# Substitutions in a nanobody against a bacterial ArsR-type protein

The target was a bacterial HTH arsR-type domain-containing protein.

Target sequence: MEVKVSSSPFGGRTRTRALLALRLLGESYPRELARLLEAPLSGVQKALASLERDGLVAARSLGRTRVFRIEPRYFAFDALQRFLERLAEPEADLRARVAALRRRPRRTGKPL

Starting nanobody, numbered sequentially along the chain: QVQLQESGGGLVQAGDSLRLSCAASGRTSSIGITGWFRQAPGKEREFVAGIERILGITHYADFVKGRFTISRDNVKNTVYLQMNSLKPEDTAVYYCAAMILNYNPDRPSYYDYWGQGTQVTVSS

All structures and effects on binding were computed, not measured.

## 1. I100V

I100V shortened a CDR3 isoleucine that rested against target F77. The variant ranked lower than the starting sequence, which remained the parent. It could not be placed reliably on the target, perhaps because valine no longer reached the ring as well.

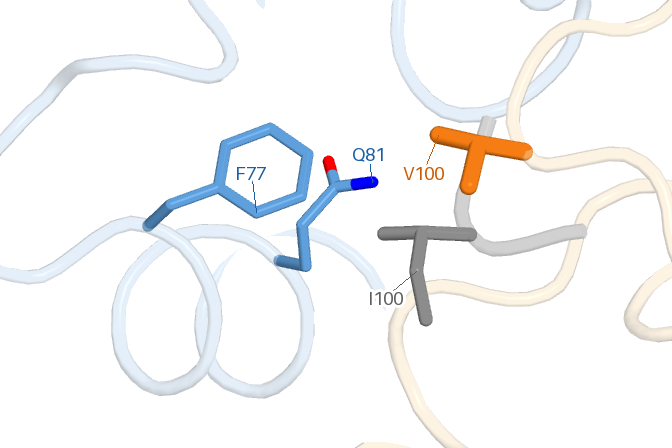
I100V beside target F77 and Q81, with the old side chain gray, the new one orange and target residues blue. Throughout, dashed lines are the polar contacts of just the one model drawn; the text counts only contacts that most of the models share.

## 2. S29G+E52D+Y103R

In the parent sequence, S29 lay against target R82, E52 formed a salt bridge with target R102, and Y103 touched target E27 and hydrogen-bonded to R69. S29G+E52D+Y103R ranked higher and became the parent.

The G29 backbone hydrogen-bonded to target R23 and D78, and D52 kept the salt bridge. Binder R103 paired with target E27, although it also approached the positive R60. Binder S30 and L101 gained contacts with target F77 and E27, respectively. A closer CDR1 fit or the new charge pair may have helped, but this variant could not separate them.

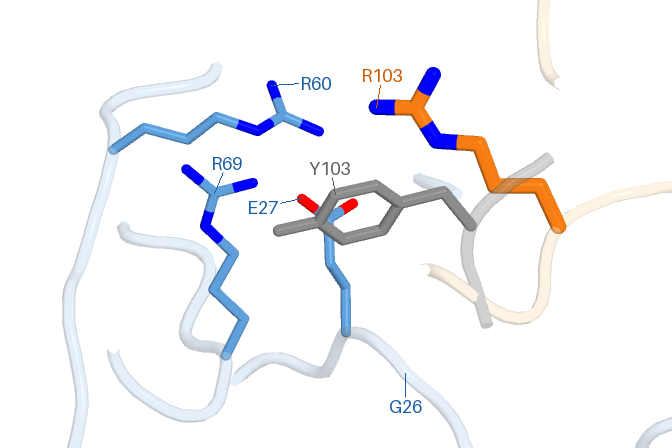
Y103R with target G26, E27, R60 and R69.

## 3. R27K+G29W+I33W

These substitutions all fell in CDR1, where R27 packed against target D78, G29 bonded to target R23 and D78, and I33 only grazed target R102. The combination ranked far lower, with no dependable pose. Tryptophan at 29 may have crowded the backbone contacts, though any of the three could have contributed.

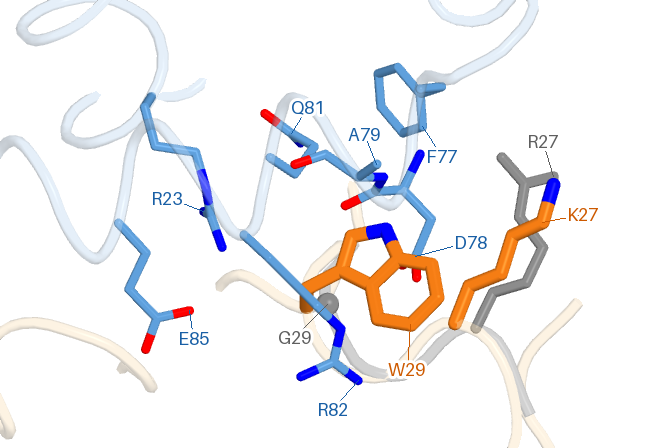
G29W and R27K overlaid on the parent pose, near target R23, F77, D78 and R82.

## 4. I57W

Tryptophan replaced I57 of CDR2, which sat on target A99. The result ranked far below the parent sequence. No convincing complex emerged, suggesting that the indole fitted poorly against this target helix.

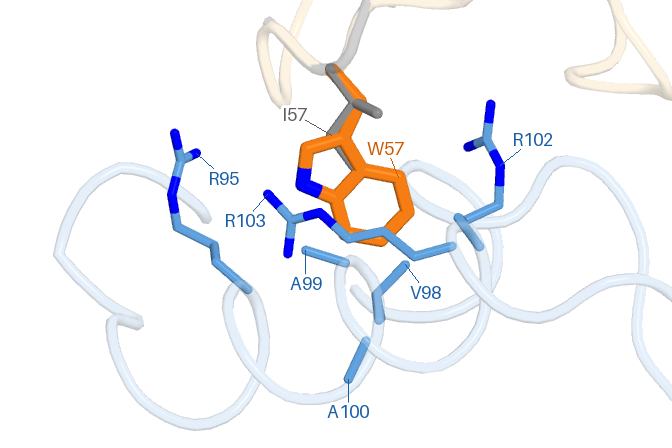
I57W overlaid on the parent pose, beside target A99, R102 and R103.

## 5. L101F

L101F put a ring where a CDR3 leucine touched target G26, E27 and R69. This variant ranked far higher and was carried forward.

F101 kept G26 and R69, gave up E27, and reached target I70, P72 and F77. The ring probably covered a hydrophobic patch that leucine could not span. Elsewhere, binder S30 gained a hydrogen bond to target D78 and the I31 backbone one to target R23, while N102 lost contact with target L25.

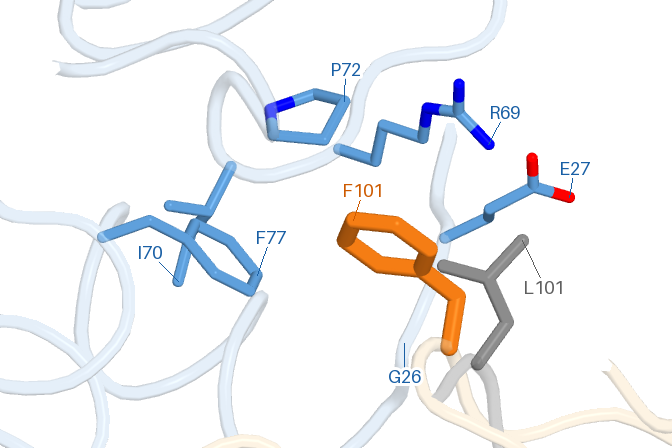
L101F among target G26, E27, R69, I70, P72 and F77.

## 6. I54R

Binder I54, nestled against target R23, L24 and E85, became arginine. I54R ranked far lower and gave no reliable pose. Although E85 offered an opposite charge, the site probably needed compact nonpolar packing, and target R23 may have repelled the arginine.

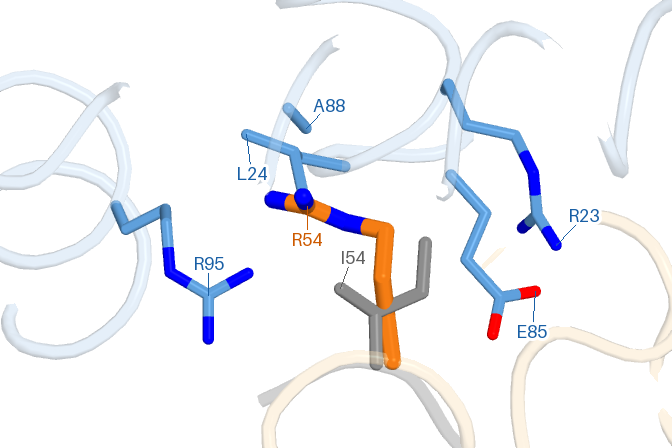
I54R overlaid on the parent pose, near target R23, L24, E85 and R95.

## 7. G29S

G29S restored the original serine where the glycine backbone bonded to target R23 and D78. The reversion ranked lower. S29 touched target R82 and kept the R23 bond, but its D78 bond was gone, as was the bond from binder I31 to R23. Even a small side chain seemed to disturb this loop, supporting a role for glycine in variant 2.

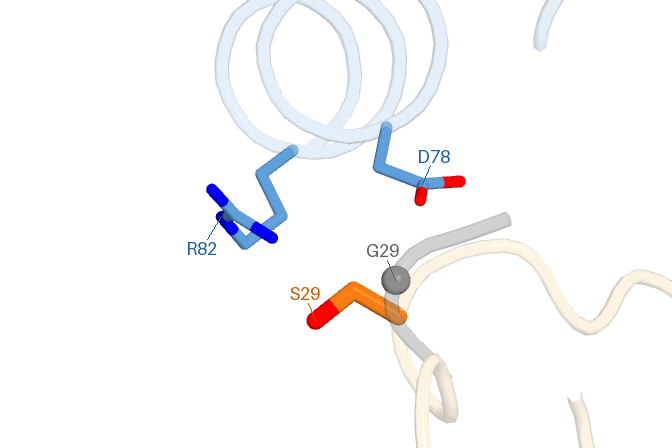
G29S beside target D78 and R82.

## 8. N102Y

Binder N102 hydrogen-bonded to the backbone of target L24 and touched target R102. With tyrosine there, the design ranked far lower. Y102 retained the R102 contact but not the hydrogen bond, and binder I31 lost its bond to target R23. The short amide had probably anchored CDR3 in a way the long phenol could not.

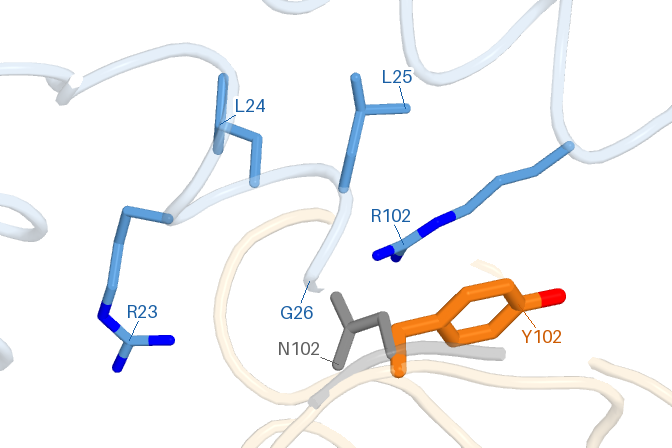
N102Y with target R23, L24, L25, G26 and R102.

## 9. I57G

I57G removed the side chain that rested on target A99. It ranked far lower than the parent sequence, and its placement was uncertain. Lost packing and a looser CDR2 were both plausible causes.

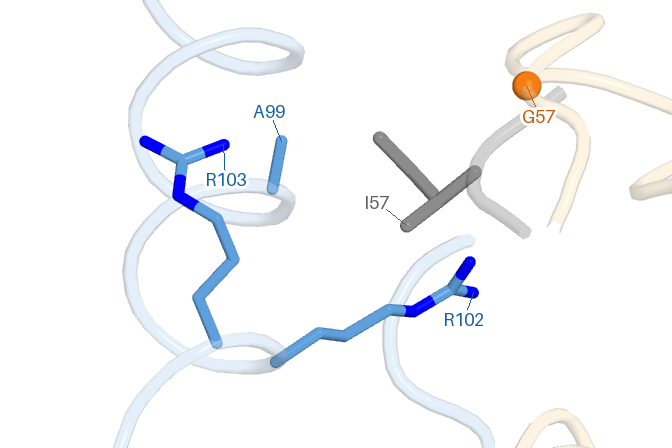
I57G near target A99, R102 and R103.

## 10. I57Y

The same isoleucine over target A99 was next exchanged for tyrosine. This variant also ranked far lower, without a trustworthy pose. Together with tryptophan and glycine, it suggested a need for a medium-sized aliphatic side chain.

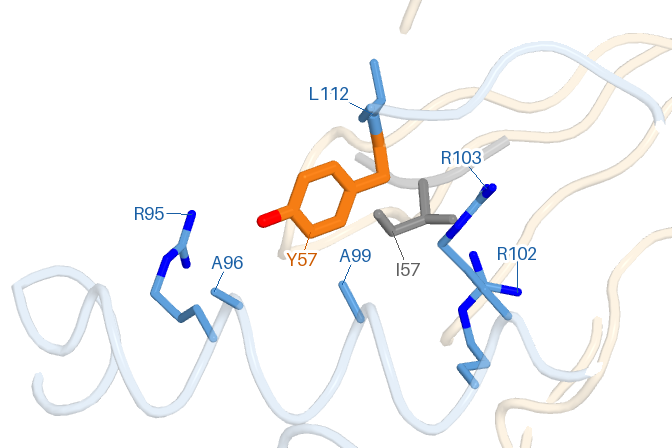
I57Y near target R95, A99, R102, R103 and L112.

## 11. G29R

G29R added a long, positive side chain where the binder backbone met target R23 and D78. The variant ranked far below its parent, and no clear binding mode was predicted. Crowding, perhaps with repulsion from target R23 and R82, likely outweighed any attraction to D78.

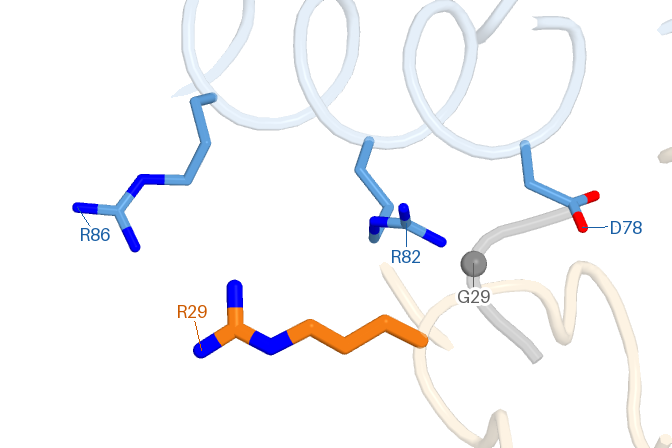
G29R with target D78, R82 and R86.

## 12. G29A+R53G+F101L

Here G29 bonded to target R23 and D78, R53 formed a salt bridge with target E85 near the like-charged R23, and F101 covered the patch around target P72. G29A+R53G+F101L ranked far lower and lacked a reliable pose. It undid the favorable substitution of variant 5, but the added methyl and the missing arginine may also have mattered.

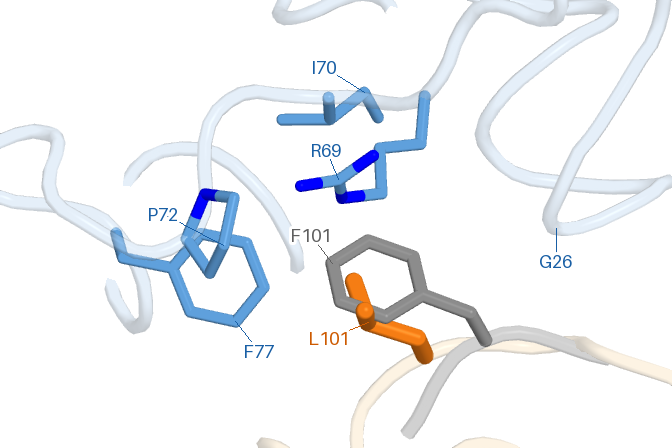
F101L among target G26, R69, I70, P72 and F77.

## 13. I33A

I33A trimmed a CDR1 residue that had no lasting contact with the target. It ranked higher and became the parent sequence. A33 made no steady contact either, although binder R103 gained a backbone hydrogen bond to target R102. Direct contacts did not explain the gain, which may have come from how the loops settled.

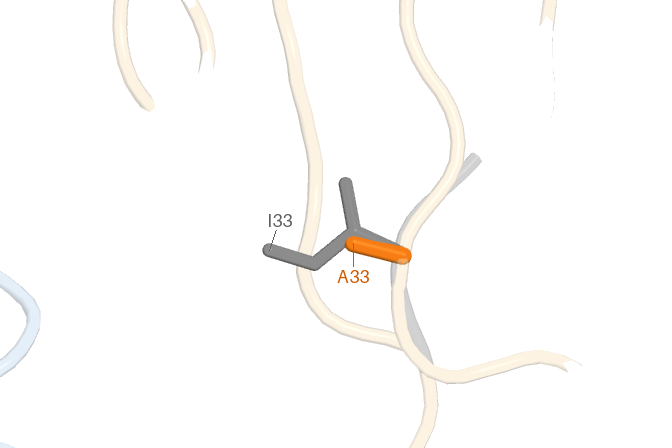
I33A, with no target residue close enough to be drawn.

## 14. L55H

Histidine replaced L55 of CDR2, which lay among target L24, R95, V98 and A99. L55H ranked far lower. The imidazole lost A99 while keeping the other neighbors, and was probably too polar and flat for this largely hydrophobic site.

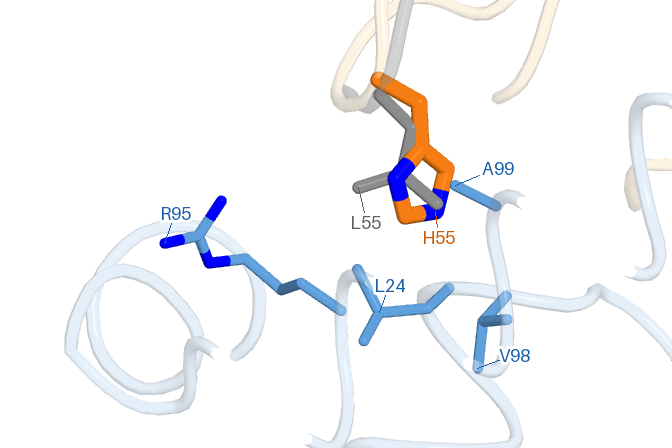
L55H among target L24, R95, V98 and A99.

## 15. L55E

L55E brought a negative charge to the leucine's site between target L24, R95, V98 and A99. It too ranked far below the parent sequence. Glutamate touched L24 and formed a salt bridge with R95, but lost V98 and A99. The charge pair apparently could not repay the lost packing.

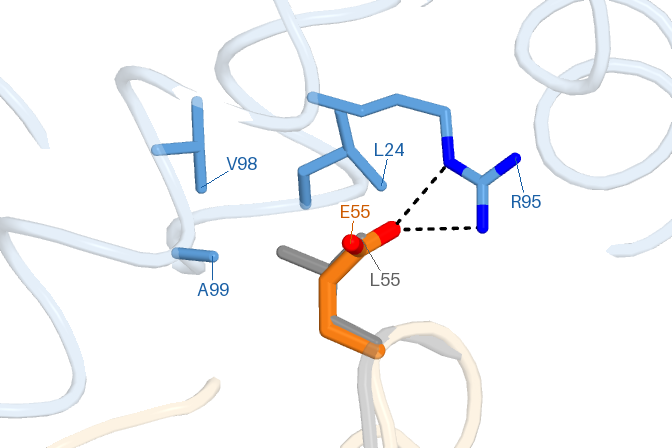
L55E beside target L24, R95, V98 and A99.

## 16. L55M

Methionine then took the place of L55 against the same target residues. The variant ranked lower, though by less than the polar replacements. M55 kept L24, R95 and V98 but missed A99. Binder I57 also lost contact with target R103, and binder R103 its bond to target R102. Hydrophobicity seemed to help, with leucine's branched shape fitting better still.

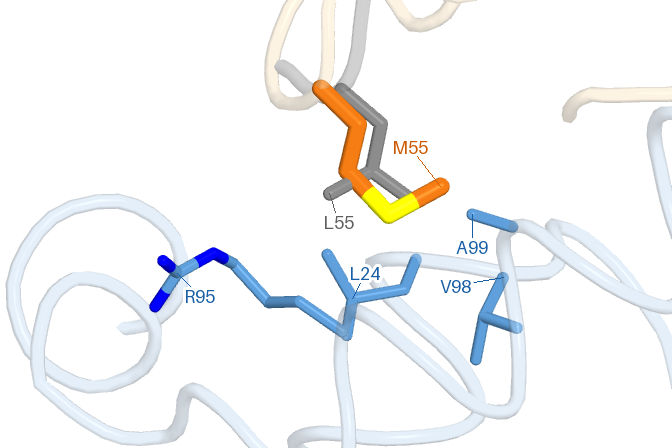
L55M with target L24, R95, V98 and A99.

## 17. I54V

I54V took one carbon from the side chain touching target R23, L24 and E85. The two sequences ranked about level, and the parent was kept. V54 held L24 and E85 without R23, suggesting that this last contact was dispensable.

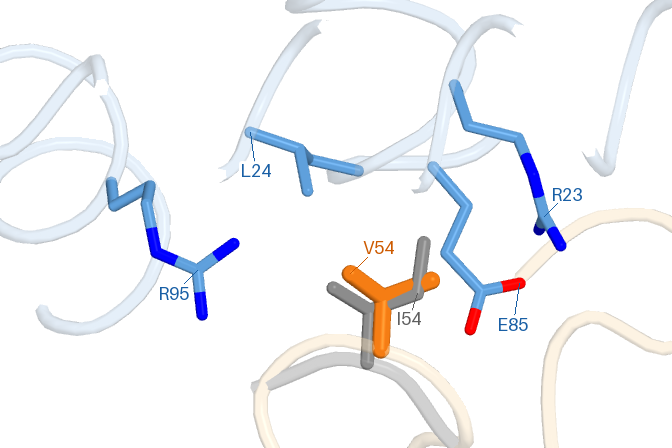
I54V near target R23, L24, E85 and R95.

## The final design and what the target favored

The best design carried S29G+I33A+E52D+L101F+Y103R. It ranked far higher than the start and had a confidently predicted interface.

Final sequence: QVQLQESGGGLVQAGDSLRLSCAASGRTGSIGATGWFRQAPGKEREFVAGIDRILGITHYADFVKGRFTISRDNVKNTVYLQMNSLKPEDTAVYYCAAMIFNRNPDRPSYYDYWGQGTQVTVSS

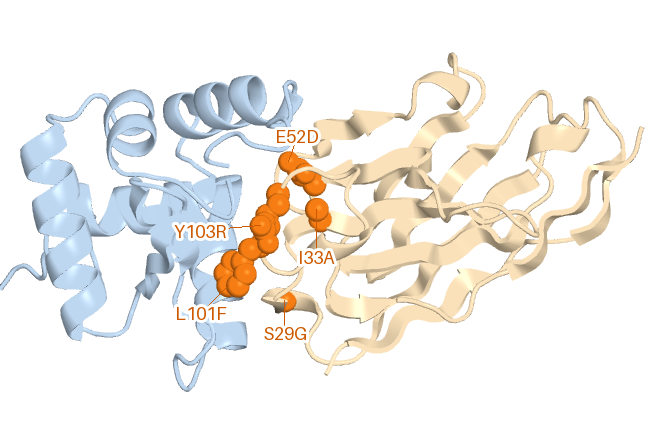
The final complex, with the target pale blue, the binder pale orange and side chains that differ from the start as orange spheres.

The predictions favored well-fitted nonpolar side chains on this arginine-rich target. In CDR3, that meant phenylalanine at 101 over target I70, P72 and F77, with isoleucine at 100. In CDR2, it meant isoleucine or valine at 54, leucine at 55 and isoleucine at 57, together covering target L24, V98 and A99.

Around this core, they favored glycine at 29 for backbone bonds to target R23 and D78, asparagine at 102 for the target L24 backbone, and a small residue at 33. Binder D52, R53 and R103 paired with target R102, E85 and E27, respectively, though none was tested alone. The predictions argued against side chains at 29, arginine at 54, polar residues at 55, aromatics or glycine at 57, and tyrosine at 102.